Tuning a nanobody against a Propionibacterium TIGR03085 family protein

The target, a TIGR03085 family protein from Propionibacterium: MTTLARAYRDSLAAILEHSRPEAPTLCEGWNCADLAEHLYVRENDPLAAPGLLIPALAGLTQDRMSRAMDSLGYLGLVDAFSHGPKPWSPMRIPAVDRLANGVEYFVHHEDVRRAQPGWSPDVLPGEELSNELWQQLAIVAKRLSRACPSGLRLERSDVASARPIVVKPGDVIVTARGHAAELTLWVYGRAARVEFIGDPPAVEAVEKMSRAL

The starting binder, a 124-residue nanobody: QVQLVESGGGLVQAGGSLRLSCAASRRLDSFLHMAWFRQAPGKEREFVAKIHTRYGTTTYGDSVKGRFTISRDKGKNTVYLQMDSLKPEDTAVYYCAAIVMAGLGAIPIEAVYWGQGTQVTVSS

The two are predicted to dock like this:
């Protein structure tokens, strides 16, 4: 059985290989070439991965992305990404790969796929990969806690009787319900098929927060 | 440290043309996009045009499409805005912007470097 990180590394590399470098993605501002630069640099250039950043470090990261493209070219970057990080990278450790890359590469795969005309909303990960997304979502969804104006609960619709994730407690709770993959995209600020259930003013506030992401 | 210096603004009659320049203190490929924005008195800053530094792909705001052209000269680290068929409603301070995207993960962080702006005034 393949992991989320392995499955979406392979799938993301494949879709990028068959995309034009100038083709758009849903990662706003980035085309496929920019995304390939990001994926390479993220795994292979610790000086270029500045975290949550001030402008001076953002410019450094962008410069190193551009230099990587100059050195390897688009298909070279995609090929290097497909083969995984350099031997010394902490990303070679299976536990780090799982936690850092699985959801990340799923979201970026959808950023490329859903930017194409005629993409199908019914193409979703199978049961095992969706379960893995759900497991990671318990951690990742915490990013919404500070911004969310009410309590927040996630309910997956692709599995009967799944235990919900409580992202933020509160007297007034809004439930976001959808396929595990759609909820993951929603948590990452992407347009997604998610239903909101709860007190109408609270639902409106959560939807407004969602659009501001 | 990034510095953007705009020039080429001024007073022009309706129907006329102006060319704005923006000189960057670093090579253009160290930025994702170069862009122009404008702000008229009492209005919010409005997107005018942007250009992808490597591929030259351009995007224009609806109010200027067909009349304005963004271009770049990587050798001079300079971006241009050619403004043709100018209208009084084009009167604004025009800002050069350099856009980078960074961060770890699927939620990249956008940073924008701004120039000081150059006034464009279109008389009727």
């Amino acid at each position: 059985m393949t992991t989320l990180a392995r499955a979406y590394r392979d799938s993301l590399a494949a879709i990028l290989e068959h995309s034009r470098p100038e083709a758009p993605t849903l990662c706003e501002g980035w085309n496929c070439a920019d995304l390939a630069e990001h994926l390479y640099v993220r795994e292979n250039d610790p000086l270029a991965a500045p975290g949550l950043l001030i402008p001076a470090l953002a410019g450094l990261t962008q410069d190193r992305m551009s230099r990587a493209m100059d050195s390897l070219g688009y298909l070279g970057l995609v090929d290097a990404f497909s083969h995984g990080p350099k031997p010394w990278s902490p990303m070679r450790i299976p536990a780090v790969d799982r936690l850092a890359n699985g959801v990340e590469y799923f979201v970026h795969h959808e950023d490329v796929r859903r930017a194409q005309p005629g993409w199908s909303p019914d193409v979703l990960p199978g049961e095992e990969l969706s379960n893995e997304l759900w497991q990671q979502l318990a951690i990742v969804a915490k990013r919404l806690s500070r911004a969310c104006p009410s309590g927040l609960r996630l309910e997956r619709s692709d599995v009967a009787s799944a235990r919900p994730i409580v992202v933020k407690p509160g007297d007034v709770i809004v439930t976001a319900r959808g396929h595990a993959a759609e909820l993951t995209l929603w948590v990452y600020g992407r347009a997604a098929r998610v239903e909101f259930i709860g007190d109408p003013p609270a639902v409106e506030a959560v939807e407004k927060m969602s659009r501001a992401l | 440290q990034v510095q953007l210096v705009e020039s080429g603004g001024g007073l022009v009659q309706a129907g006329g043309s102006l060319r704005l320049s923006c000189a960057a203190s670093r090579r253009l490929d160290s930025f994702l996009h170069m862009a122009w924005f404008r702000q008229a008195p009492g209005k919010e800053r409005e997107f005018v045009a942007k250009i992808h530094t490597r591929y030259g792909t351009t995007t224009y705001g609806d109010s200027v499409k067909g009349r304005f052209t963004i271009s770049r000269d990587k050798g001079k680290n300079t971006v241009y805005l050619q403004m043709d068929s100018l209208k009084p409603e084009d009167t604004a301070v025009y800002y050069c912007a350099a856009i980078v995207m960074a961060g770890l993960g699927a939620i990249p962080i956008e940073a924008v470097y701004w120039g000081q702006g150059t006034q464009v005034t279109v008389s009727s």

The site is largely helical. The nanobody's CDR1 and CDR2 loops meet an acidic patch around target Asp34, Asp63 and Asp70, while CDR3 stretches from target Ala58 and Gln62 to Arg143 and Tyr188. Numbering is sequential along each chain, with no antibody scheme. All structures and binding effects here are computed, not measured. Each variant is compared with its parent, the best design so far.

We begin with G103I/G105L, replacing two CDR3 glycines that only graze target His38 and its surroundings. One would expect this variant to bind more weakly than the parent. Ile103 packs against target Cys27, Trp30, His38 and His108, but Leu105 finds little to hold, and binder Arg27, Leu32 and Ala102 lose contacts. The added bulk may shift the loops.

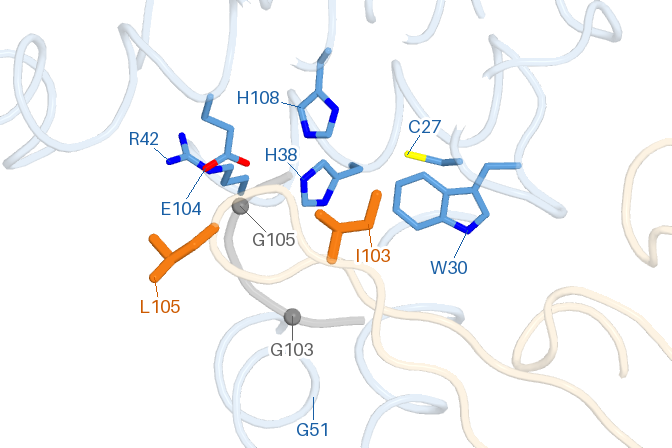
G103I/G105L near target Trp30, His38 and His108, with old side chains in gray, new ones in orange and target residues in blue. The close-ups each come from a single predicted structure, whose polar contacts are dashed; the description keeps to bonds found in a majority of the models.

R27W/L104N/I109L replaces CDR1's Arg27, which forms salt bridges with target Asp63 and Asp70, and two CDR3 residues with little or no contact. Computationally, it binds very unfavorably compared with the parent. No reliable pose emerges, so the lost charge pairing is only a plausible cause.

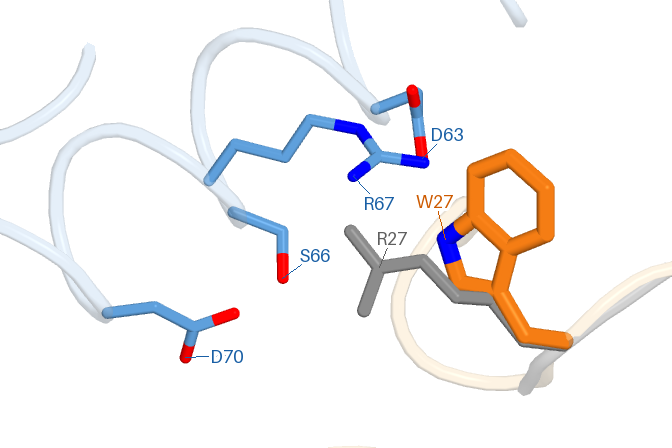
R27W laid onto the parent's pose, beside target Asp63, Ser66, Arg67 and Asp70.

In M101R/G105S/A111R, all in CDR3, the outgoing methionine rests on target Trp30, while Gly105 and Ala111 skim the surface. If tested, this variant should come out ahead of the parent, and all three substitutions carry forward. Arg101 keeps a backbone hydrogen bond to target Gln62 and adds a bond to the backbone of target Glu28. Arg111 reaches target Ala56, while Ser105 makes little contact. The long arginines probably help by reaching target loops, though neither is tested alone.

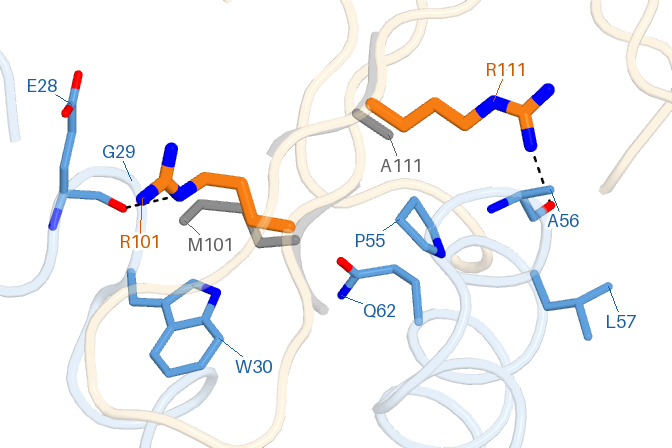
M101R and A111R with target Glu28, Trp30, Ala56 and Gln62.

Y55S/L104W trims a CDR2 tyrosine lying against target Pro21, Glu22 and Ala33, and enlarges a CDR3 leucine that now touches target Arg42, Leu52 and Leu53. The prediction is enhanced binding, making this the new parent. Trp104 packs against target Arg42, Leu52 and Met91, keeping the backbone bond to Arg42 and adding one to Leu52. Binder Arg54 gains salt bridges to target Asp34 and Glu37. Since Ser55 touches little, the broad indole ring is the likelier source of the gain.

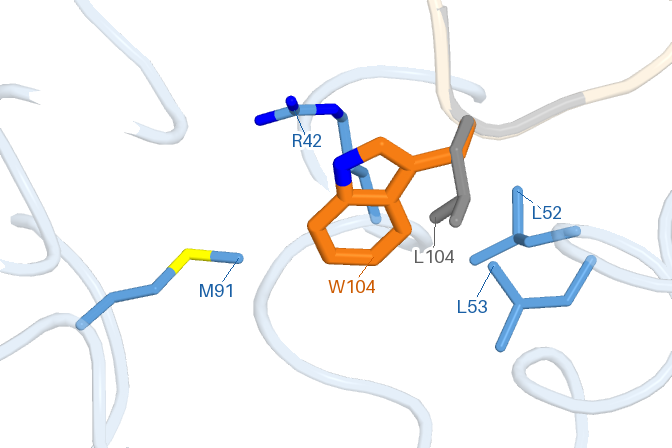
L104W among target Arg42, Leu52, Leu53 and Met91.

S55Y/G103S/I107N changes the lightly engaged Ser55 and Gly103, along with CDR3's Ile107, which leans on target Arg143 and Tyr188. This variant is predicted to stick about as well as the parent, which stays. Tyr55 recovers its old contacts, and Asn107 hydrogen-bonds to target Arg143 and the Tyr188 backbone. Binder Arg54 loses its salt bridge to target Asp34, so gains and losses may cancel.

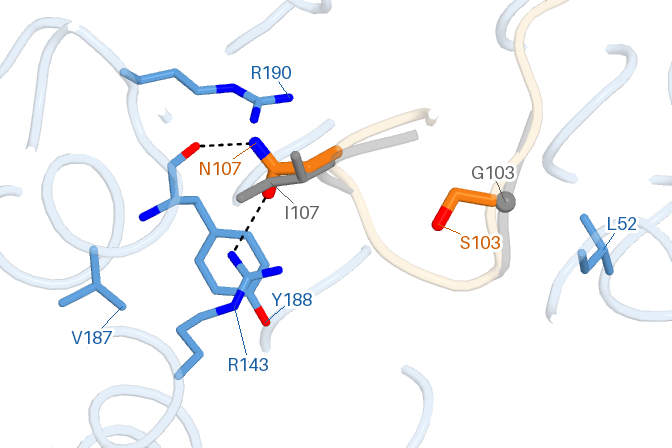
I107N and G103S with target Leu52, Arg143 and Tyr188.

G103S/W104Y alters the same glycine and removes the tryptophan from its seat on target Arg42, Leu52 and Met91. The result is modelled as a far looser binder than the parent. Ser103 meets target Trp30, and Tyr104 lies on target Leu52 and Leu53 without either of the tryptophan's backbone bonds. The loop seems to sit differently, and either substitution could contribute.

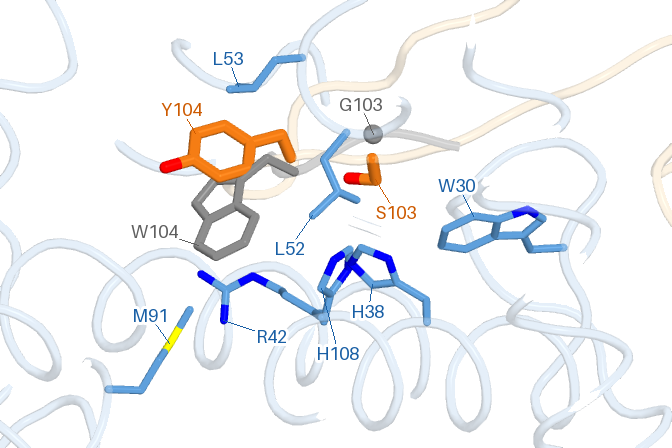
W104Y and G103S near target Trp30, Arg42, Leu52, Leu53 and Met91.

R101M/W104F tries another aromatic in place of Trp104 and gives up the arginine bonded to target Glu28. One would expect much weaker binding than the parent's. Phe104 still touches target Arg42, Leu52 and Met91 but lacks the backbone bond to Leu52, and Met101 retains only the bond to target Gln62. Loosening two CDR3 anchors together probably explains the drop.

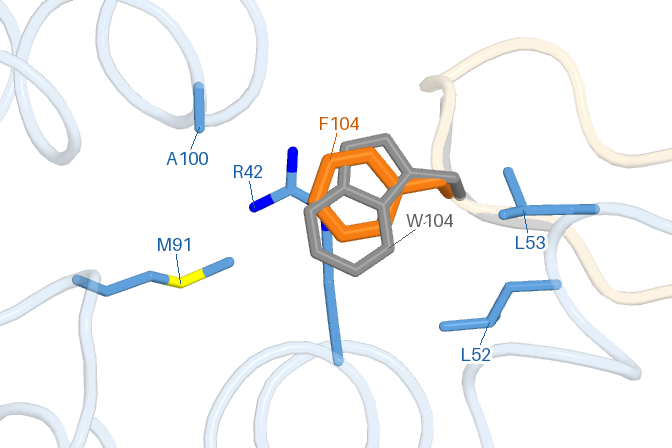
W104F with target Arg42, Leu52, Leu53 and Met91.

H52M/S55T/R111Y replaces CDR2's His52, which hydrogen-bonds to target Asp34, the nearby Ser55, and Arg111, now bonded to the backbone of target Pro55 and Ala56. Computationally, it compares very poorly with the parent. Its placement is uncertain, so contacts cannot explain the result, although methionine could not donate the histidine's hydrogen bond.

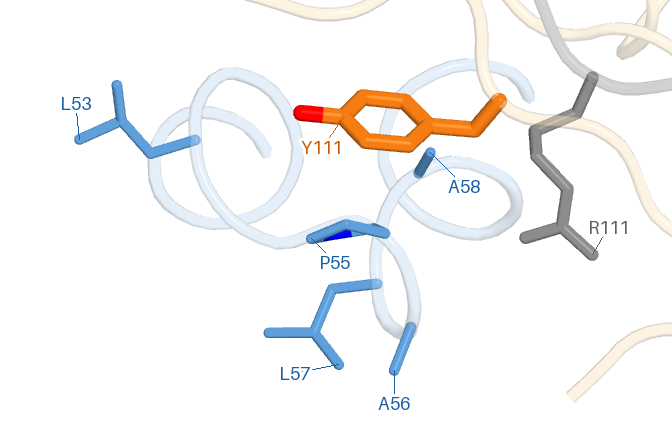
R111Y beside target Pro55, Ala56, Leu57 and Ala58.

S55Y/G103S revisits Ser55, which brushes target Glu22 and Asn31, and Gly103, which brushes target His38 and Leu52, this time leaving Ile107 alone. If tested, it is expected to fall behind the parent. Tyr55 packs as before and the Ser103 backbone bonds to target His38, but binder Arg27 loses contacts and Arg54 trades a salt bridge for hydrogen bonds. The same pair came out level when Asn107 was included, which suggests that the asparagine helps.

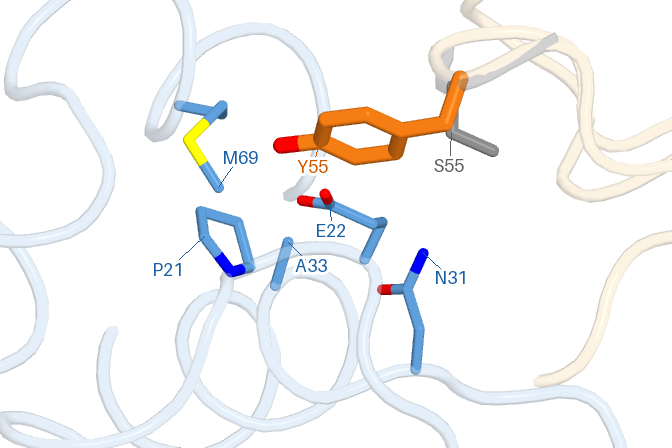
S55Y with target Pro21, Glu22, Asn31 and Ala33.

H52N/V100H changes the histidine on target Asp34 and a CDR3 valine nestled against target Ala58, Gly59 and Gln62. The predicted call is sharply reduced binding. There is no dependable structure to inspect. Histidine may be too large for the valine's place, or asparagine too short to reach the aspartate.

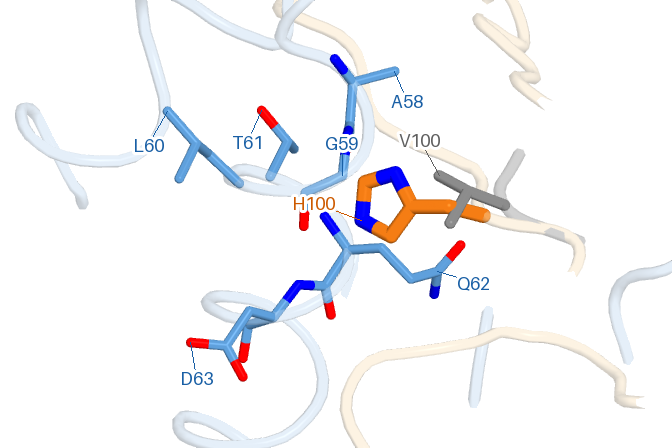
V100H laid onto the parent's pose, near target Ala58, Gly59 and Gln62.

V100G/R111V removes that valine's side chain and shortens the arginine that holds the target's Pro55 and Ala56 backbone. This variant is predicted to stick far less well than the parent. Gly100 makes no lasting contact, and Val111 touches target Pro55 without hydrogen bonding. CDR1 also loses contacts. Both original side chains may help seat the binder on this stretch of the target.

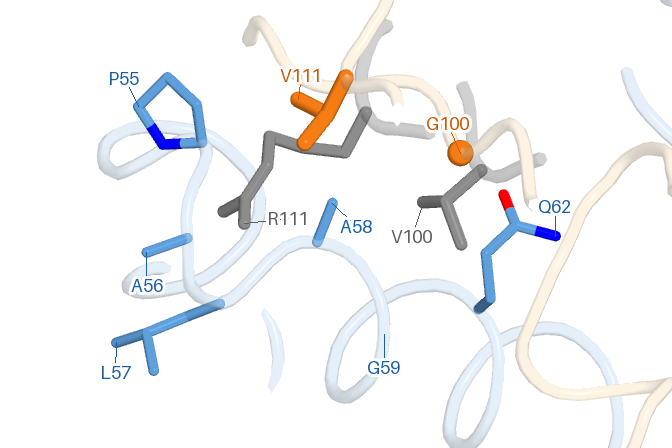
R111V and V100G with target Pro55, Ala56, Ala58, Gly59 and Gln62.

A102E/G103W enlarges two small CDR3 residues: Ala102, against target Thr61, and Gly103, close to target His38 and Leu52. The resulting binder is computed to be much looser than the parent. The model offers no trustworthy pose, but crowding of the loop is a reasonable guess.

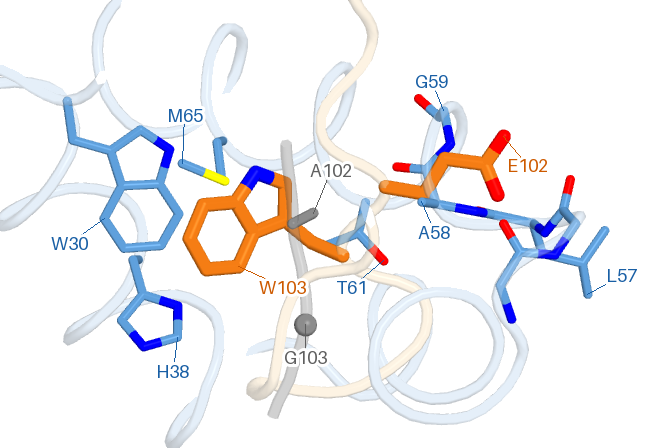
G103W and A102E laid onto the parent's pose, near target Trp30, His38, Ala58 and Thr61.

S55Y/I107N again replaces the lightly engaged Ser55 and the isoleucine on target Arg143 and Tyr188, now keeping Gly103. One would expect it to bind more tightly than the parent, and both substitutions are kept. Tyr55 covers target Pro21, Glu22 and Ala33, while Asn107 bonds to target Arg143 and the Tyr188 backbone and still packs against that tyrosine. An amide seems to suit these polar partners. Only Ser103 separates the earlier, level triple variant from this one, so the serine appears costly, perhaps because the loop needs glycine's flexibility.

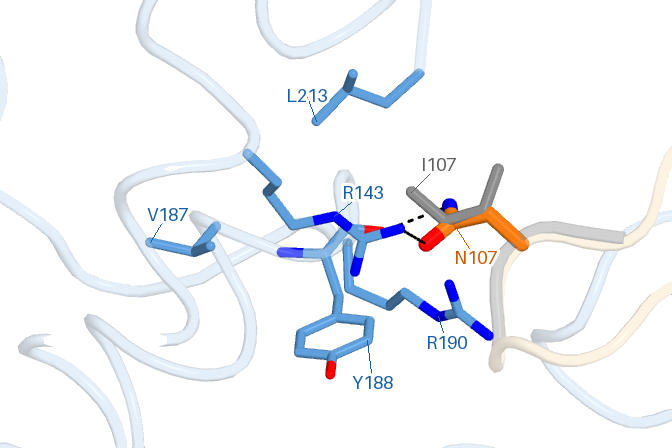
I107N with target Arg143, Tyr188 and Arg190.

S30E/N107D puts acids in place of CDR1's Ser30, which touches target Asp63, and the asparagine bonded to target Arg143 and Tyr188. Computationally, it binds far less favorably than the parent. Asp107 forms salt bridges with target Arg143 and Arg190 but lets go of Tyr188. Glu30 sits against target Asp63, and binder Arg27 loses its salt bridge to target Asp70. Repulsion at the acidic patch and the lost tyrosine contacts may outweigh the new charge pairs.

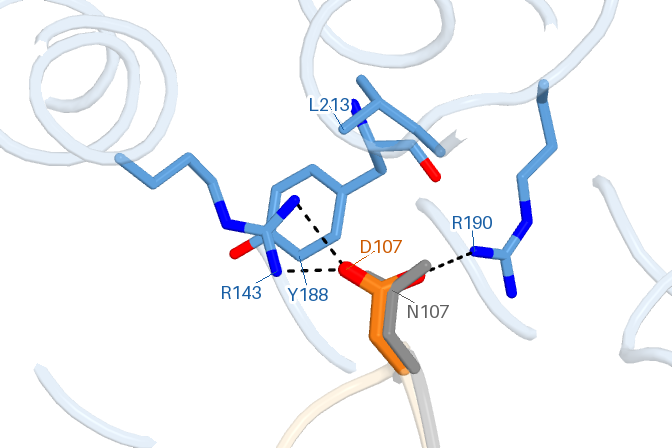
N107D beside target Arg143, Tyr188, Arg190 and Leu213.

R101H/W104Q replaces the arginine bonded to target Glu28, Trp30 and Gln62 and the tryptophan on target Arg42, Leu52 and Met91. If tested, it is expected to trail the parent by a wide margin. No convincing pose results, which would fit the loss of two anchors without showing which matters more.

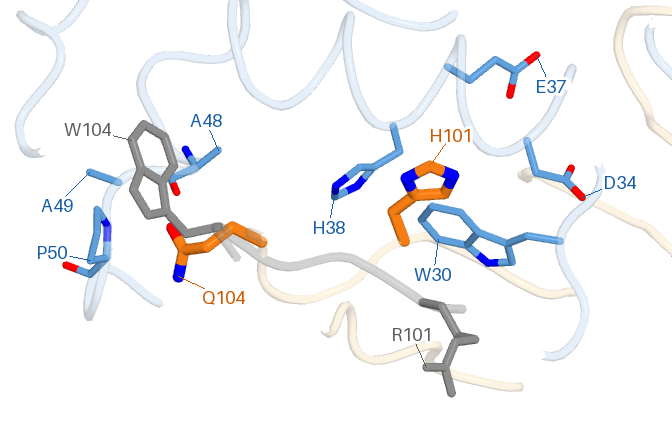
W104Q and R101H with target Trp30, Asp34, Glu37, His38 and Pro50.

The best design overall is the S55Y/I107N variant. With Tyr55 restored, it differs from the start by M101R/L104W/G105S/I107N/A111R. It is predicted to bind far better than the starting nanobody, and its interface is modelled with confidence.

Its sequence: QVQLVESGGGLVQAGGSLRLSCAASRRLDSFLHMAWFRQAPGKEREFVAKIHTRYGTTTYGDSVKGRFTISRDKGKNTVYLQMDSLKPEDTAVYYCAAIVRAGWSANPIERVYWGQGTQVTVSS

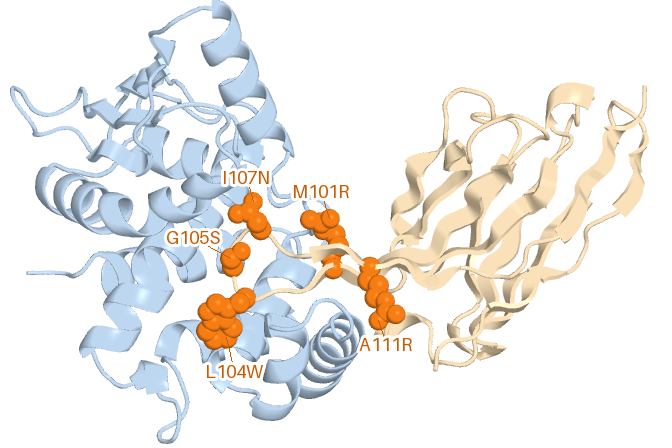
The final complex, with the target in pale blue, the binder in pale orange and side chains that differ from the start as orange spheres.

Against this target, the predictions favor a CDR3 anchored at several points. They prefer tryptophan at binder position 104 to cover target Arg42, Leu52 and Met91, and a neutral amide at 107 to bond with target Arg143 and Tyr188. Long arginines at 101 and 111 reach the target's backbone, and a compact valine at 100 fits against target Ala58 and Gly59. Binder Arg27, His52 and Arg54 supply positive charge and hydrogen bonds to the acidic patch, with Tyr55 packing nearby.

The predictions also favor leaving Gly103 alone, and argue against a large acid at 30 or 102, smaller residues at 104, and replacing His52. Most of these preferences come from substitutions made together, so the evidence is cleanest for Gly103 and Asn107.